Client: My target is a DUF177 domain-containing protein from a Flavobacteriales bacterium. The site combines a helix bearing charged and hydrophobic side chains with nearby loops, some of them acidic.

Target sequence: MDVLKPYRIPFRGLKEGIHQFEFRLDGAFFEEFENEELIDSSFSIDLELDKKPTFLELRFDFEGEFKTECDRCMEDLTLPIEGSRDLIAKENGDMDDEDIICIGMNDTEVDLSRVFYEAIVIALPLKRAHEESDCDPEVLNDLDTYSRSDSEEMDPRWEALKKLK

Starting minibinder: SEIRELWRIRRDIDMIIKILKEINEEEPSEYVKEMIRRAKKLFDTVLNMIRIAKAMEEMRKLQQ

In silico complex, binder last:
């Protein structure tokens, strides 16, 4: 079964003007991209496709929950994720432009699966941690109290780590 | 810009993956499948570099 088939939009038969599409991304989707980090996460996407005579305007909003582990305490963490993208799909587009999807002359579909995946990954936060007060103090204390045994020589950065609890 | 260069690299890897998938559909091969796997890892690495660069750019703007 082609899990990514729903994310390919046949556009040649569409009338000019605005068309609305909804998508859901879950573990099966992220598994196709071999992304284990996102397997337990899910997202909803609302897409507006505006078919113009020679190109497609694509506007989508996404929202969902990123389920991961806190980088400080290793407990479960759920982060709300949302964002939007504006893109143009056209022939002979600028391949260096992040906002352009190049479509071939004979293409009858535009494949949005990779575009959706990219938007989600790029929207993920750098910091993946609970607010400091939300982490289990006992777990943080155990991690800080037992110094790392690998050749760790200590310095002021270790004190900064303790303050993250 | 570095972000623009990363998007260019990202696009090139994506194109390579698409070509490799077409080759594998015509004549399945364990070697081509492994090449696809490696290219997908590279793809994600570059995508993460873009994520980091955009986040750092946002932090710089907030400090102004």
């Amino acid at each position: 079964m082609d899990v990514l088939k729903p994310y390919r939009i046949p556009f040649r038969g569409l009338k000019e003007g605005i068309h609305q599409f909804e998508f859901r991304l879950d573990g099966a989707f992220f598994e196709e991209f071999e992304n284990e980090e996102l397997i337990d996460s899910s997202f909803s996407i609302d897409l507006e496709l505006d078919k113009k005579p020679t190109f497609l305007e694509l506007r989508f909003d996404f929202e969902g929950e990123f389920k991961t582990e806190c980088d400080r305490c290793m407990e479960d963490l759920t982060l709300p994720i949302e964002g939007s993208r504006d893109l143009i799909a056209k022939e002979n587009g600028d391949m260096d432009d992040e906002d352009i999807i190049c479509i071939g002359m004979n293409d009858t579909e535009v494949d949005l699966s990779r575009v959706f995946y990219e938007a989600i990954v790029i929207a993920l936060p750098l910091k993946r941690a609970h607010e400091e007060s939300d982490c289990d103090p006992e777990v943080l204390n155990d991690l800080d109290t037992y110094s790392r045994s690998d050749s760790e020589e200590m310095d002021p950065r270790w004190e900064a780590l303790k303050k993250l609890k | 810009s570095e972000i623009r260069e990363l998007w260019r690299i990202r696009r090139d890897i994506d194109m390579i993956i698409k070509i490799l998938k077409e080759i594998n559909e015509e004549e399945p091969s364990e070697y081509v499948k492994e090449m696809i796997r490696r290219a997908k890892k590279l793809f994600d690495t570059v995508l993460n570099m873009i994520r980091i660069a955009k986040a750092m750019e946002e932090m710089r703007k907030l400090q102004q």

Consultant: The binder has two helices, the first offering mostly charged residues, the second both charged and hydrophobic ones. All structures and outcomes here are computed predictions, not measurements. Each round is compared with the working design, the best so far.

Client: Is R4Q/R11A/N48H beneficial, detrimental or neutral?

Consultant: Neutral, by prediction, so the start remains the working design. On the first helix, Gln4 loses its contact with target Asp96, and Ala11 loses a salt bridge to it. Position 48 hardly engages either way. The pose shifts and binder Met15 meets target Met95, perhaps compensating.

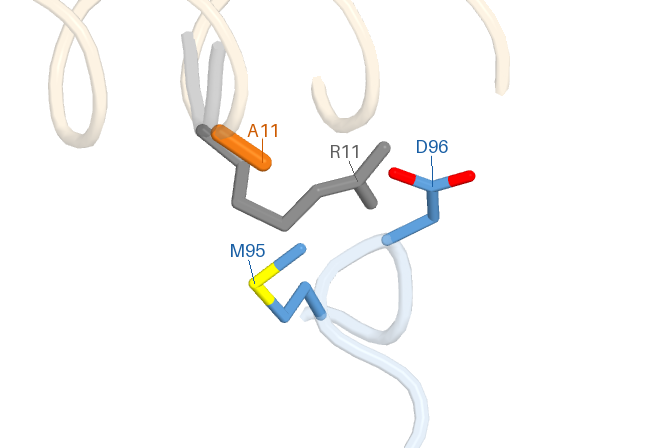
R11A beside target Met95 and Asp96, with the old side chain gray, the new one orange and target residues blue. Here and below, any dashes link polar atoms that lie close in one sampled model; the text counts only contacts that most of the models share.

Client: Where does R11E/R51M/K54Y rank?

Consultant: Below the working design in predicted binding, so it is dropped. It replaces side chains that form salt bridges with target Asp96 and Glu98 and a hydrogen bond to the Pro125 backbone. No reliable pose emerges, and no single mutation can be blamed.

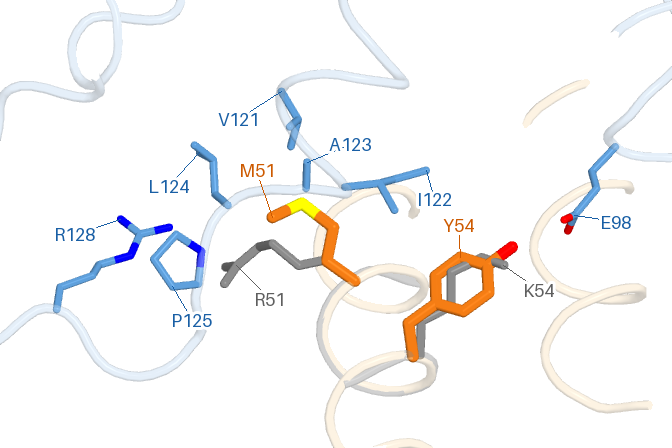
R51M/K54Y laid onto the earlier pose, near target Glu98, Ile122 and Pro125.

Client: What happens to affinity with A55K?

Consultant: Predicted affinity rises, and Lys55 is kept. On the second helix, Ala55 touches only target Leu126. In a shifted pose, lysine also lies against Pro125 and hydrogen-bonds to the Leu124 backbone. Its long hydrocarbon stem and polar tip appear to suit this loop.

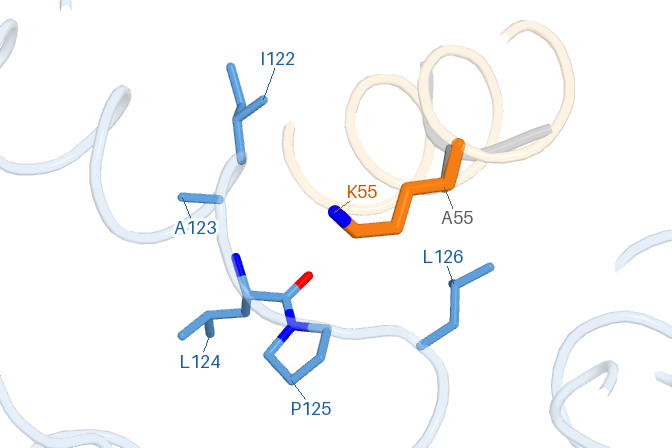
A55K beside target Leu124, Pro125 and Leu126.

Client: Does L47V impair binding?

Consultant: Yes, predicted binding is severely impaired, so Leu47 stays. From the middle of the second helix, it nestles against target Tyr117, Glu118, Val121 and Ile122. The variant cannot be placed with confidence. Valine is shorter and less comfortable in helices, so it probably fills this space poorly.

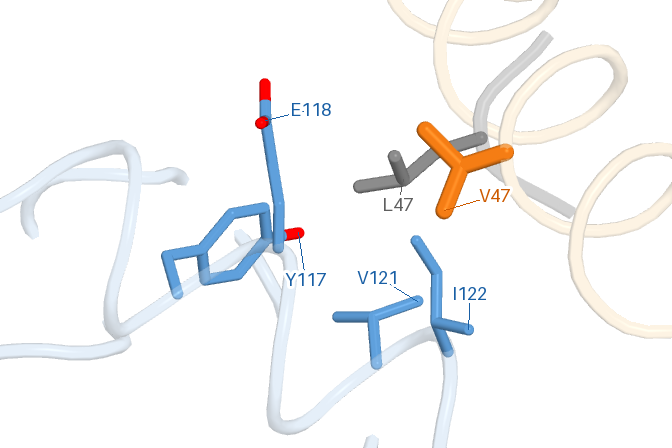
L47V facing target Tyr117, Glu118, Val121 and Ile122.

Client: Which label fits D14N?

Consultant: Neutral in the predictions, and it is not kept. Binder Asp14, on the first helix, forms a salt bridge with target Arg114. Asparagine retains contact without the charge, suggesting that this bridge is dispensable.

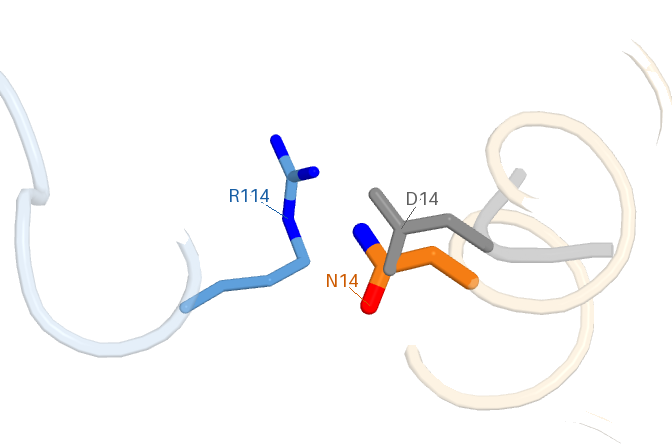
D14N beside target Arg114.

Client: How does L47A/I50F rank against the working design?

Consultant: Far below it, as modelled, and it is discarded. Alanine removes most of the Leu47 side chain, while phenylalanine adds bulk where binder Ile50 meets target Ile122. A gap or crowding could be responsible, but there is no dependable pose to show either.

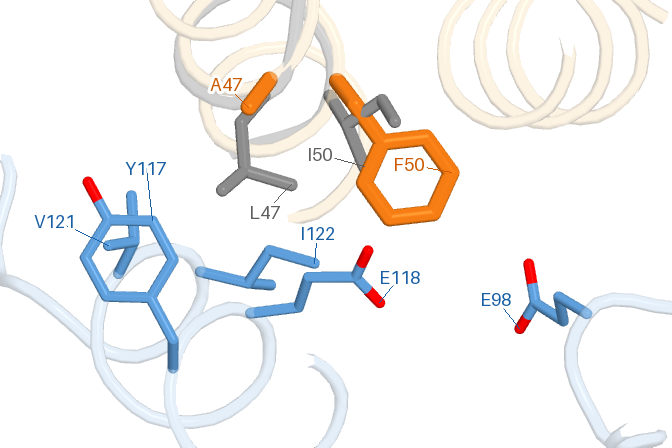
L47A/I50F laid onto the earlier pose, near target Tyr117, Val121 and Ile122.

Client: What does K54R do to affinity?

Consultant: Computed affinity falls, so Lys54 stays. This second-helix lysine pairs with target Glu98 and rests against Ile122. Arginine loses the salt bridge and only grazes Ile122, so side-chain shape seems to matter as well as charge.

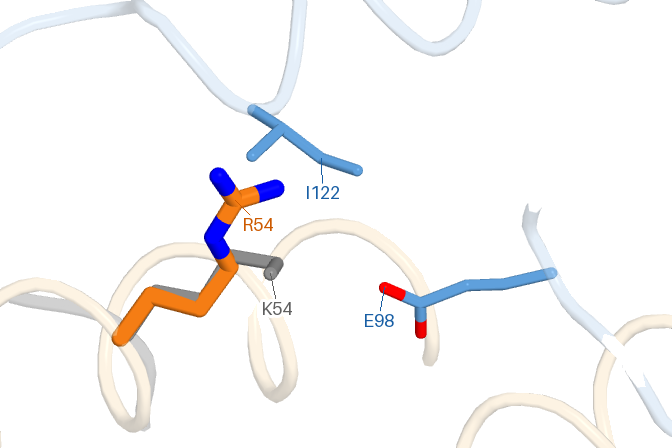
K54R near target Glu98 and Ile122.

Client: Does R11E alone weaken binding?

Consultant: No, it improves predicted binding and is carried forward. Binder Arg11 hydrogen-bonds to the target backbone at Met95, Asp97 and Ile100. Glutamate gives up those bonds, stays against Met95 and forms a salt bridge with target Arg114, plausibly a better partner. The earlier setback involving R11E therefore probably reflects its companions or that different background.

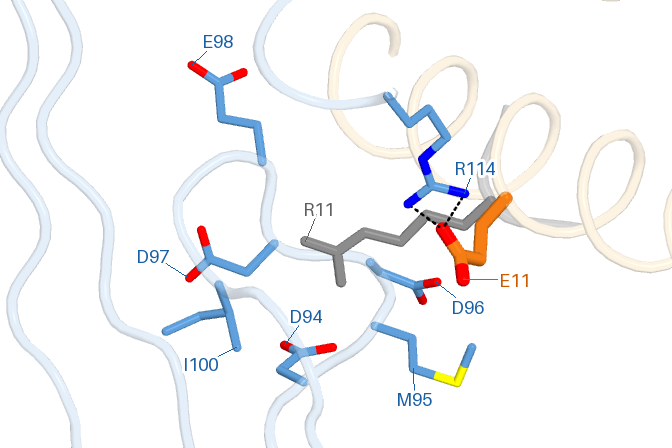
R11E among target Met95, Asp97, Ile100 and Arg114.

Client: Would you call R4H/E11M beneficial, detrimental or neutral?

Consultant: Detrimental, by prediction, and it is set aside. His4 loses arginine's salt bridge to target Asp94, and Met11 still touches target Met95 but cannot pair with Arg114. Binder Lys54 also loses its bridge to target Glu98. Any of these losses may contribute.

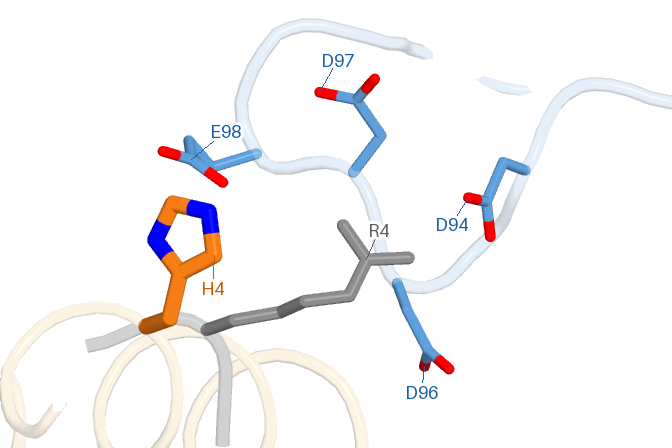
R4H near target Asp94, Asp96 and Glu98.

Client: Where would you place D14W?

Consultant: Above the working design in predicted binding, so Trp14 is adopted. It gives up the salt bridge to target Arg114 but still lies against that residue, and now reaches target Phe33. The broad aromatic surface probably offers more than aspartate's charge.

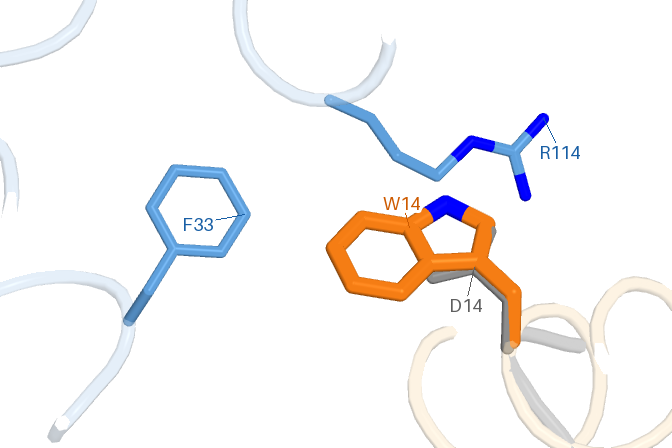
D14W beside target Phe33 and Arg114.

Client: How does affinity respond to R4N/K40N/R51E?

Consultant: Predicted affinity falls sharply, and none is kept. Binder Arg4 and Lys40 supply the charges that pair with target Asp94 and Glu34, while Arg51 lies along hydrophobic target Ile122 and Leu124. Losing those bridges or putting glutamate on that patch could hurt, but the variant's pose is too uncertain to tell.

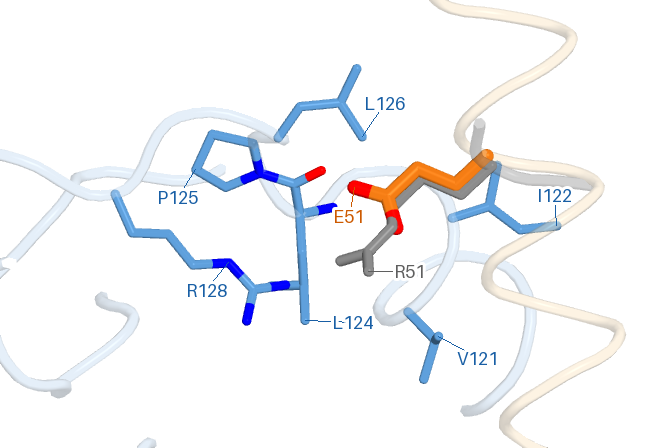
R51E near target Ile122, Leu124 and Arg128.

Client: Does R51M by itself impair binding?

Consultant: No, modelled binding is left intact, though without a gain Arg51 stays. Methionine removes a positive charge near target Arg128, keeps contact with Ile122 and exchanges Leu124 for Leu126. These changes may roughly cancel.

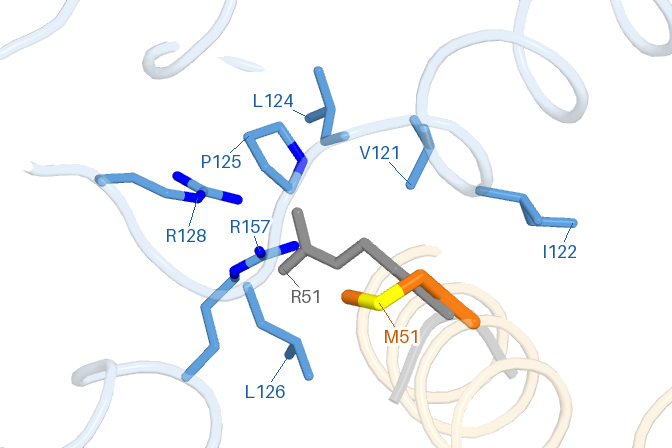
R51M among target Ile122, Leu124, Leu126 and Arg128.

Client: What is your label for W14L/M15F/K40I?

Consultant: Strongly detrimental in the predictions, so it is dropped. It removes the binder's ring against target Phe33 and Arg114, plus the lysine that bonds to target Glu34 and the Glu32 backbone. Binder Met15 only brushes target Met95 beforehand. With three changes and no trustworthy pose, the cause stays open.

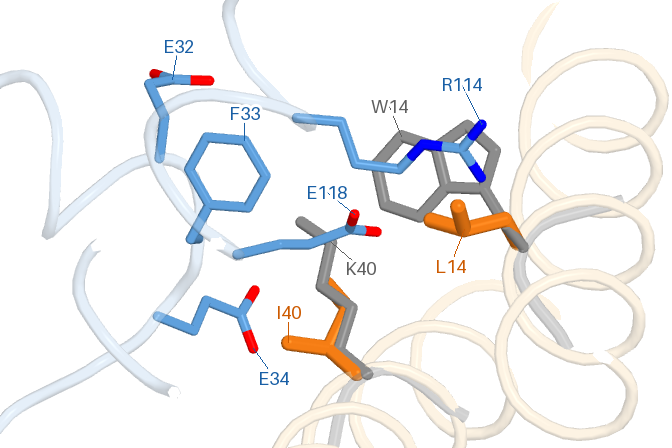
W14L/K40I laid onto the earlier pose, near target Glu32, Phe33, Glu34 and Arg114.

Client: How should F43H/I50L/E58A be ranked?

Consultant: Above the working design, as computed, and all three second-helix mutations are kept. Phe43 lies against target Arg114, Tyr117 and Glu118, whereas the smaller, polar histidine hydrogen-bonds to Glu118. Binder Leu50 preserves contact with target Ile122, and position 58 has no lasting contact either way. Elsewhere, binder Arg8 gains a salt bridge to target Asp96, while binder Trp7 loses its hydrogen bond to target Glu98. The credit belongs to the set.

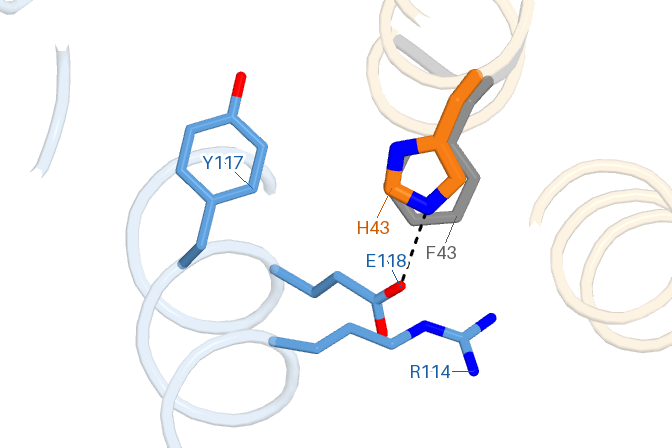
F43H beside target Arg114, Tyr117 and Glu118.

Client: What happens to affinity with E11Q/K40R/L47W?

Consultant: It is predicted to fall steeply, so the working design stands. Gln11 lacks the charge for target Arg114, Arg40 reshapes the partner of target Glu34, and Trp47 may be too large for leucine's place against the target helix. These are inferences, since no pose is well supported.

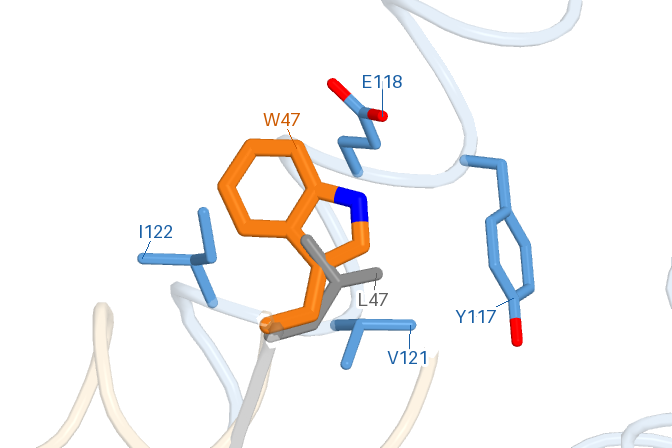
L47W laid onto the earlier pose, facing target Tyr117, Glu118, Val121 and Ile122.

Client: Does R10Q/K54E weaken binding?

Consultant: Yes, greatly, by prediction, and neither is kept. Binder Arg10 and Lys54 form salt bridges with target Glu118 and Glu98. Neutralizing one and reversing the other probably removes attraction and adds repulsion, although the variant's placement is unresolved.

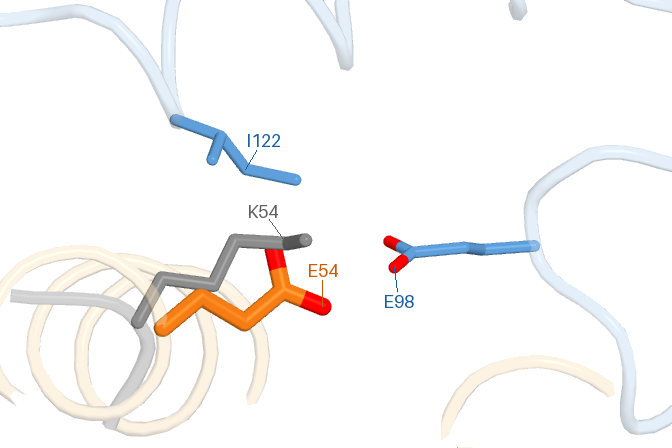
K54E laid onto the earlier pose, near target Glu98 and Ile122.

Client: Is R51L/M59F beneficial, detrimental or neutral?

Consultant: Detrimental, as modelled, so it is left behind. Leu51 retains contact with target Ile122, Leu124 and Leu126 but loses arginine's hydrogen bond to the Val121 backbone. Binder position 59 makes no stable contact before or after. The contacts do not clearly explain the decline.

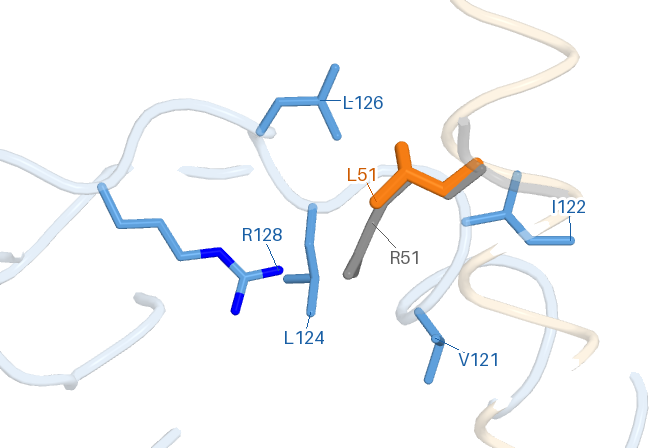
R51L among target Val121, Ile122, Leu124 and Leu126.

Client: Where does D44G/R51M rank?

Consultant: Far above the working design in predicted binding, and both are adopted. Gly44 gives up aspartate's hydrogen bond to target Tyr117. Met51 rests on target Ile122 and Leu126 without placing a charge near Arg128. Binder Arg37, Lys40 and Lys41 gain contacts with target Glu34, Phe33 and Glu36 respectively, the last a salt bridge, while binder Arg4 lets go of target Asp94 and Asp96. Glycine may let the second helix settle differently, but R51M alone is neutral on an earlier design, not this one, so neither mutation can take sole credit.

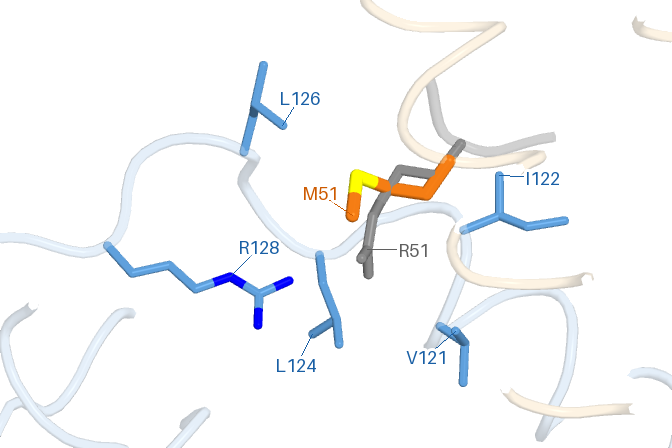
R51M beside target Ile122, Leu126 and Arg128.

Client: Which design is best overall?

Consultant: That one, predicted to bind far better than the start. It carries R11E/D14W/F43H/D44G/I50L/R51M/A55K/E58A.

Final sequence: SEIRELWRIREDIWMIIKILKEINEEEPSEYVKEMIRRAKKLHGTVLNMLMIAKKMEAMRKLQQ

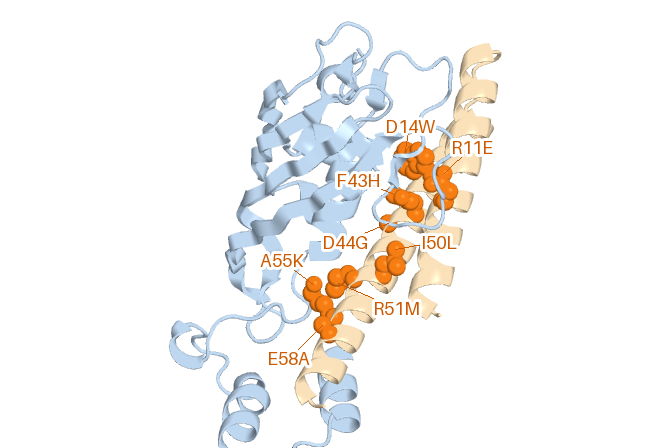
The final complex, with the target pale blue, the binder pale orange and side chains that differ from the start as orange spheres.

Client: What does this target want from a binder?

Consultant: The predictions favor a closely fitted hydrophobic center: binder Leu47 against target Tyr117, Glu118 and Val121, with binder Leu50 and Met51 on target Ile122. Methionine's advantage appears only alongside Gly44. Flanking that center, they favor a large aromatic at 14 for target Phe33 and Arg114, and lysine at 55 for the target loop from Leu124 to Leu126.

They also favor matched polar partners. Binder Glu11 pairs with target Arg114, and binder Lys54 with target Glu98. Binder Arg10 and His43 meet target Glu118, while binder Arg8, Lys40 and Lys41 face acidic patches, though none of these five is tested alone.

The predictions argue against resizing Leu47 or replacing Lys54, even with arginine. Removing several charged partners at once is usually unfavorable too.